Recognition of ammonia monooxygenase by a minibinder

The target is ammonia monooxygenase, or possibly one domain of it, and the binder is a 92-residue miniprotein.

Target sequence: MPKIHDLPPDGIHAFICPGCGRCHAPDERWTFNGDYEKPTFSPSILVKTGHYPKPEDICHSFVTDGMIQFLSDCTHELAGQTIEIPDWDDW

Starting binder: GPARDSLVVVGDDIVPDVEVRSLPARIQVNVETEDGEIFTIVDYDVERFLDADGRPRLRIRFPQNAVPSRIRSVRVVVREPDGRAFSVHFEL

A model of the two together, with the target as the first chain:
Amino acid sequence: MPKIHDLPPDGIHAFICPGCGRCHAPDERWTFNGDYEKPTFSPSILVKTGHYPKPEDICHSFVTDGMIQFLSDCTHELAGQTIEIPDWDDW
Amino acid sequence: GPARDSLVVVGDDIVPDVEVRSLPARIQVNVETEDGEIFTIVDYDVERFLDADGRPRLRIRFPQNAVPSRIRSVRVVVREPDGRAFSVHFEL
Repeated sequence: MPKIHDLPPDGIHAFICPGCGRCHAPDERWTFNGDYEKPTFSPSILVKTGHYPKPEDICHSFVTDGMIQFLSDCTHELAGQTIEIPDWDDW
Repeated sequence: GPARDSLVVVGDDIVPDVEVRSLPARIQVNVETEDGEIFTIVDYDVERFLDADGRPRLRIRFPQNAVPSRIRSVRVVVREPDGRAFSVHFEL
């Protein structure tokens, strides 16, 4: 089952983040290896999430061969861990 | 004519308005800041309604000051109950 879903109409590549429970949709600034089962994106992905007015959460990761490696500055419980990205159907 | 997705700025509020196929829809609002950061907004209001032509729409409102930097773009990601997912992207 693919981990990447292309969001129409512009085809942005999206996946479920198991760390924060949201989707990440890296755009054309990221290089994607074209593998929907084992995606690699370059460079790292940094997403901040928050309630008005402050960012409260950080999700910072490398995605390589279908695995997501969370950096230690993540605010969620998977900080510092590497796990498999779930299938898109789970979102 | 065909429904059009739009984004307006009203004072400090950013108000995307998007057509959906089904009103029971989940959304995620991502903004790109001028610094190039991606920020997911969690504190927004959403109105789900039928427009004058009976088309289902989502109107979303959040303050521009809900992000730490000036916004370059907004992406509204939509997931409908049947699993259809898409997004609408607005450059500011």

The target site includes a strand carrying Val47, Lys48 and Thr49, which runs into a loop at Gly50, His51 and Tyr52. It also takes in Arg22, Cys23, Arg29, Trp91 and the stretch from His5 to Ile12. All structures and binding effects described here are predictions from modelled interfaces, not measurements. Each change is made to the binder, and each design is compared with the best design so far, initially the starting one.

The first design combines R79H and F86D, and computed binding goes down. Binder Arg79 lies against target Trp91 and hydrogen-bonds to its backbone, whereas histidine keeps only the packing. Asp86 still touches target Pro8, but offers less nonpolar surface than phenylalanine. Either change could be responsible.

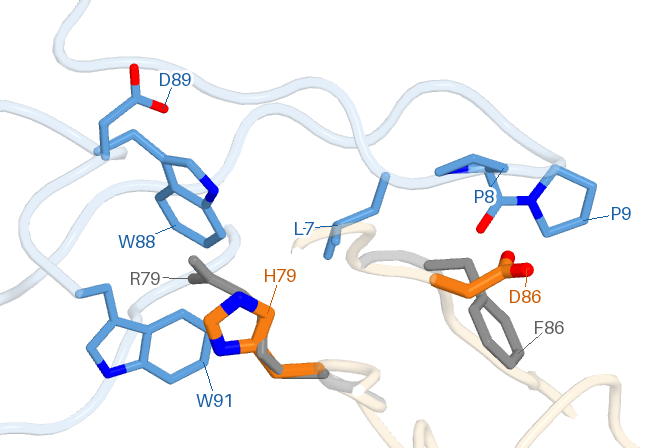
R79H and F86D near target Pro8 and Trp91, with old side chains in gray, new ones in orange and target residues in blue. In every panel, a dashed line is a polar contact in that particular model; a bond that most other predictions lack is treated as absent in the text.

R79Y is predicted to weaken binding greatly. The model finds no reliable placement for this binder, so its contacts are unknown. A rigid ring may be unable to reproduce arginine's reach to the backbone of target Trp91.

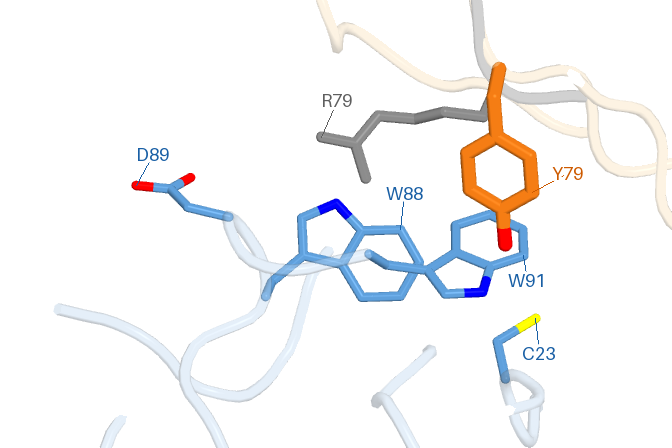
R79Y laid onto the earlier design's pose, near target Cys23, Trp88 and Trp91.

With Q28R, the predicted effect is strongly negative, and again the pose is uncertain. Binder Gln28 rests against target Arg22 and hydrogen-bonds to the backbone of Cys23. Arginine would put a positive charge beside another, a plausible source of repulsion.

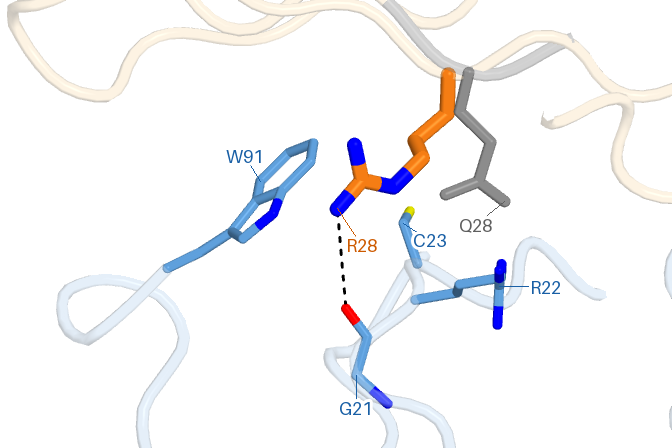
Q28R near target Arg22, Cys23 and Trp91.

The V42Y design is predicted to bind worse. Binder Val42, in a loop, touches target Gly50 and His51 and shares a backbone hydrogen bond with Gly50. Tyrosine reaches Arg22, Thr49 and His51 but loses Gly50, while binder Phe39 parts from target Thr49 and Gly50. The larger side chain seems to disturb the local fit.

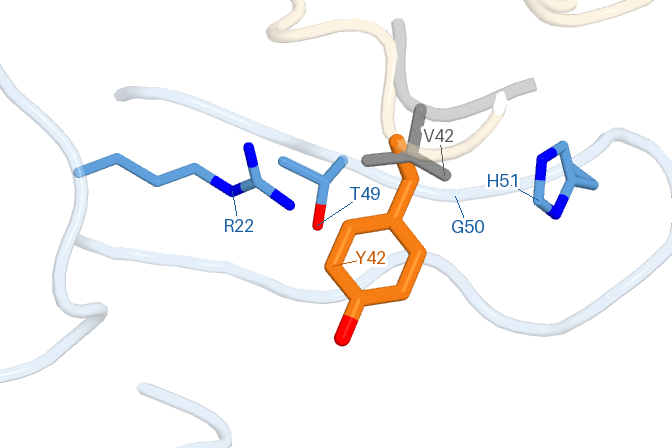
V42Y near target Arg22, Thr49, Gly50 and His51.

When E32L and F39D are made together, computed binding goes down sharply. Leucine gives up binder Glu32's salt bridge with target Arg29 and only grazes that residue. Binder Phe39 spreads over target Lys48, Thr49, Gly50, Lys54 and Pro55, of which aspartate retains just Lys48. A charge pair and a broad aromatic contact vanish at once, so their costs cannot be separated.

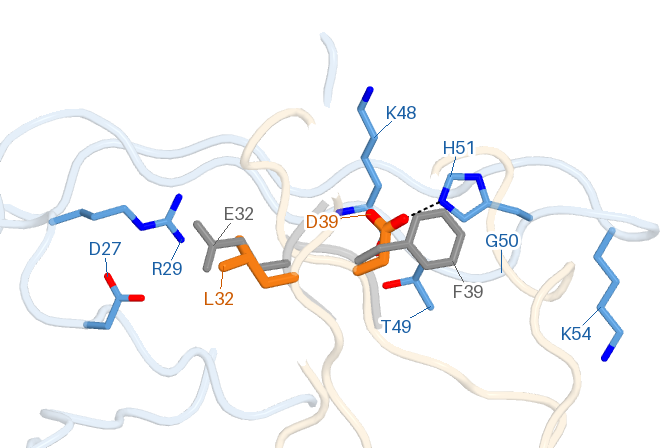
F39D and E32L, with target Asp27, Arg29, Lys48 and Gly50.

The pair V42K and R75Q is predicted to diminish binding. Binder Lys42 touches target Thr49, but loses the hydrogen bond to Gly50 and brings its charge close to Arg22. Binder Arg75 forms a salt bridge with target Asp10 and lies against Ile12, whereas glutamine merely brushes Ile12 and Ala25. Both changes appear to worsen the match of charges.

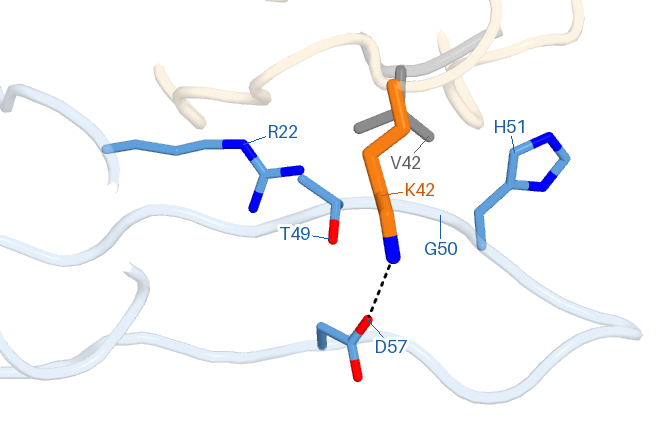
V42K near target Arg22, Thr49, Gly50 and His51.

A design with F86L and S87Y is predicted to bind much worse. Binder Leu86 does not maintain phenylalanine's contact with target Pro8. Binder Tyr87 packs against Leu7 and Pro8 but lacks Ser87's backbone hydrogen bond with Pro8. Elsewhere, binder Arg75 trades target Asp10 for Asp27, and binder Ile38 loses its backbone bond with target Lys48, suggesting a wider shift of the interface.

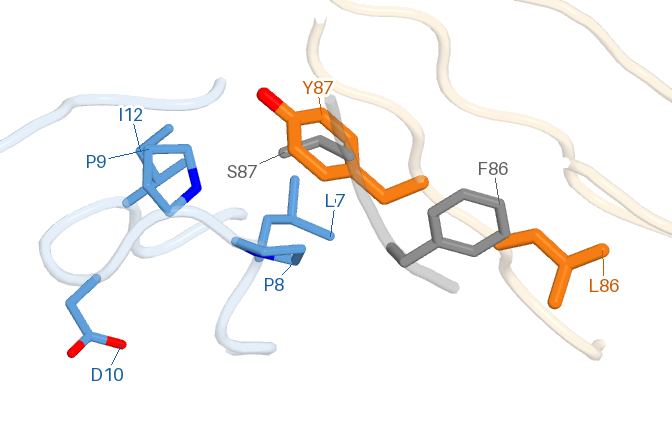
S87Y and F86L near target Leu7, Pro8 and Asp10.

For V42Q with N65V, the predicted effect is negative. Binder Gln42 touches target Thr49 in place of Gly50 and His51, and the backbone hydrogen bond disappears. Binder position 65 has no lasting contact with the target as either asparagine or valine. The visible losses center on position 42, though the pairing leaves the cause open.

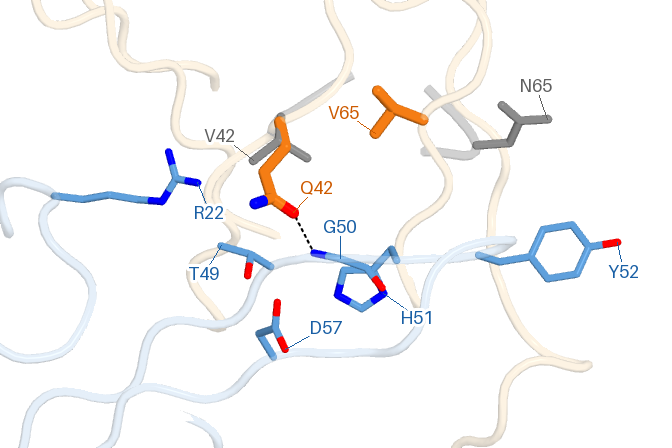
V42Q and N65V, with target Thr49, Gly50, His51 and Tyr52.

V42N makes computed binding go down steeply. Asparagine gains a hydrogen bond to target Arg22 but gives up valine's contacts with Gly50 and His51. Taken with the tyrosine, lysine and glutamine designs, this suggests that the position suits a compact, nonpolar side chain.

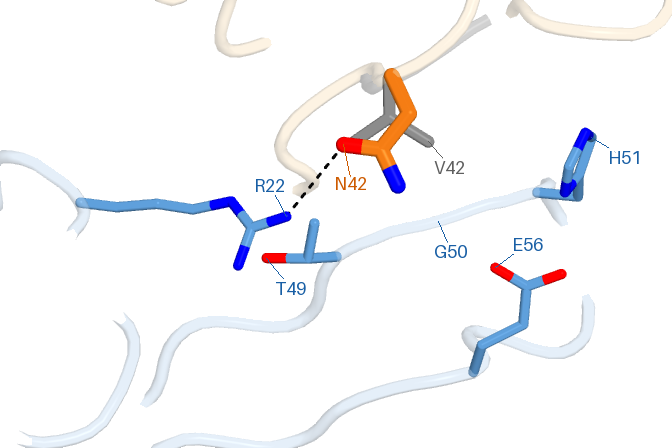
V42N near target Arg22, Gly50 and His51.

N65L is predicted to strengthen binding, and this design becomes the best so far. Like asparagine, leucine makes no persistent contact with the target, so direct contacts do not explain the gain. Its neighbor, binder Ala66, acquires a backbone hydrogen bond with target Tyr52, and binder Val42 now touches Thr49, although binder Phe39 loses Thr49 and Pro55. Leucine may act indirectly, by altering how its loop sits.

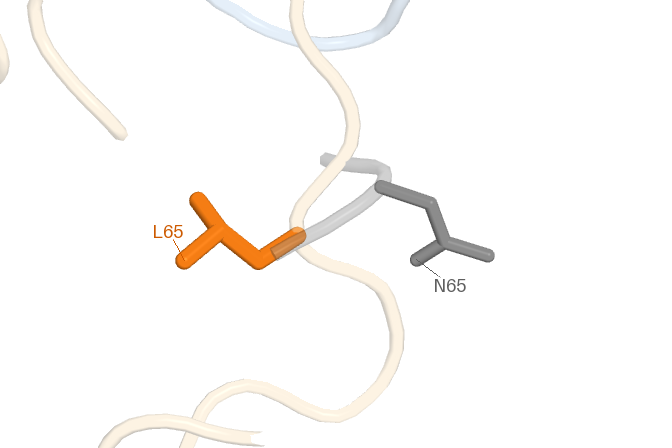
N65L, with the old binder laid onto the new pose and no target residue close enough to be drawn.

Adding F39W and A66S is predicted to boost binding, and both join N65L in the best design so far. Binder Phe39 had been touching only target Lys48 and Gly50, while the larger tryptophan also covers Thr49, His51, Tyr52 and Pro55. Binder Ser66 keeps alanine's backbone bond with target Tyr52, adds a side-chain hydrogen bond to that backbone and packs against His51. Both plausibly improve the fit to this loop, but neither is tested alone.

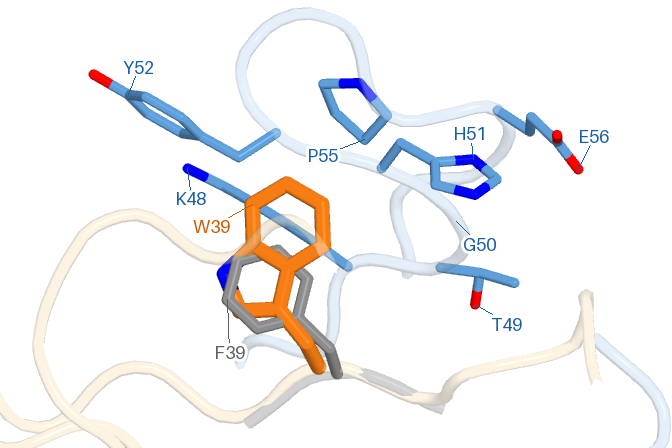
F39W with target Lys48, Thr49, Gly50, His51, Tyr52 and Pro55.

On this background, R79H alone is predicted to weaken binding. Histidine again touches target Trp91 without bonding to its backbone, and binder Val77 loses its own contact with Trp91. Together with the tyrosine result, this points to a need for arginine's long, flexible hydrogen-bond donor.

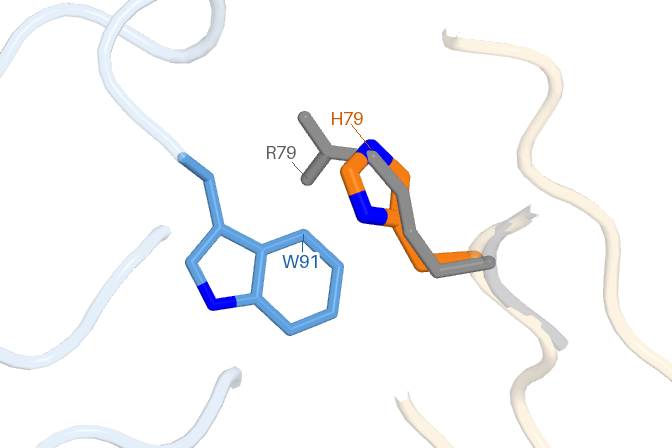
R79H beside target Trp91.

Computed binding goes down with T40D and V77I. Binder Asp40 preserves threonine's packing and its backbone bonds with target Lys48 and Gly50, and adds a salt bridge with Arg22. Binder Ile77 touches target Leu7, Cys23 and Trp91, as valine does. Apart from binder Trp39 losing target Thr49, the contacts offer little explanation. A new salt bridge does not guarantee a predicted gain.

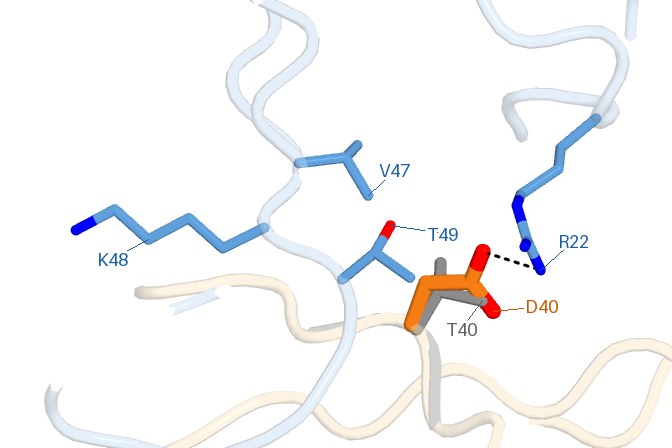
T40D near target Arg22, Val47, Lys48 and Thr49.

The predicted effect of R75E is strongly negative. Glutamate abolishes the salt bridge with target Asp10 and scarcely reaches Ile12. It also places a negative charge where the target's aspartate had a positive partner.

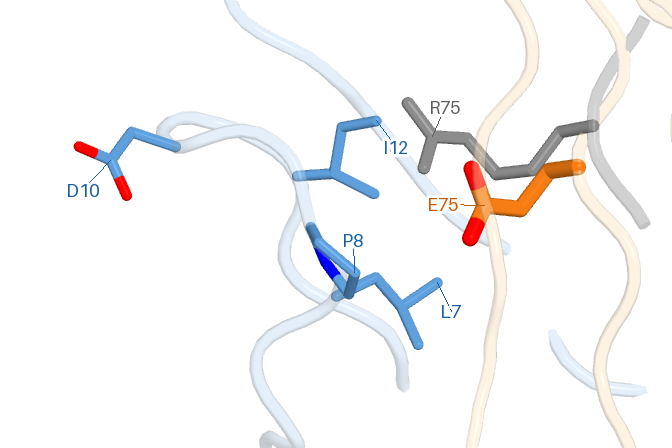
R75E near target Asp10 and Ile12.

The R75N design is predicted to bind far worse. Asparagine likewise loses target Asp10 and most of the contact with Ile12. Since it is neutral, repulsion cannot be the whole explanation at this position. The glutamine, glutamate and asparagine designs all lack arginine's positive charge and reach, which probably matter together.

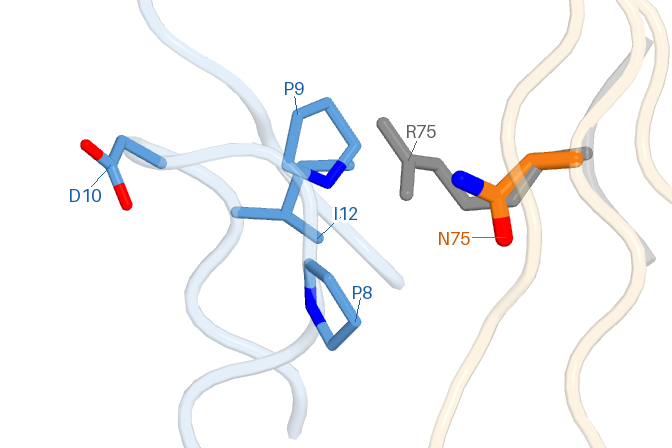
R75N near target Pro8, Asp10 and Ile12.

Q28K is predicted to diminish binding greatly. Lysine keeps glutamine's contact with target Arg22 and its hydrogen bond to the Cys23 backbone, although binder Val77 loses Cys23 and binder Trp39 loses Thr49. With the local contacts preserved, the likeliest cause is the one suspected for arginine, a positive charge next to target Arg22.

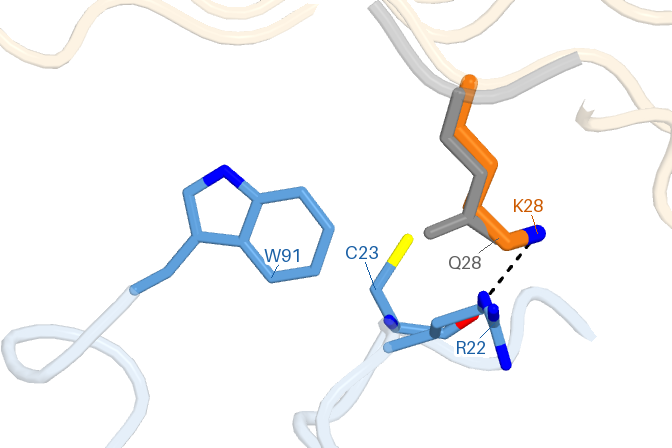
Q28K near target Arg22, Cys23 and Trp91.

The best design overall carries N65L, F39W and A66S. It is predicted to bind much better than the starting design, and its interface is modelled with confidence.

Final binder: GPARDSLVVVGDDIVPDVEVRSLPARIQVNVETEDGEIWTIVDYDVERFLDADGRPRLRIRFPQLSVPSRIRSVRVVVREPDGRAFSVHFEL

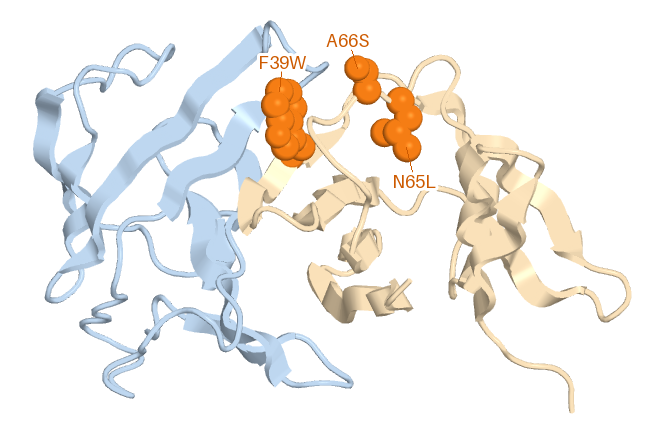
The whole final complex, with the target in pale blue, the binder in pale orange and side chains that differ from the start as orange spheres.

For this target, the predictions favor a binder whose strand pairs, through the backbone of Ile38 and Thr40, with target Lys48 and Gly50. Beside that pairing they favor a large aromatic at binder position 39, in combination with a small hydrogen-bonding serine at 66, to engage the target's His51 and Tyr52 loop. Leucine is preferred to asparagine at binder position 65, apparently indirectly, and compact valine is preferred at 42. Binder positions 75 and 79 do best with arginine, reaching target Asp10 and the Trp91 backbone respectively, while position 28 does best with neutral, polar glutamine. Binder Glu32, Thr40, Val77, Phe86 and Ser87 are worth retaining, though they are tested only in paired changes. The predictions argue against a positive charge beside target Arg22, bulky or polar side chains at binder position 42, and shorter or ring-shaped replacements for Arg75 and Arg79.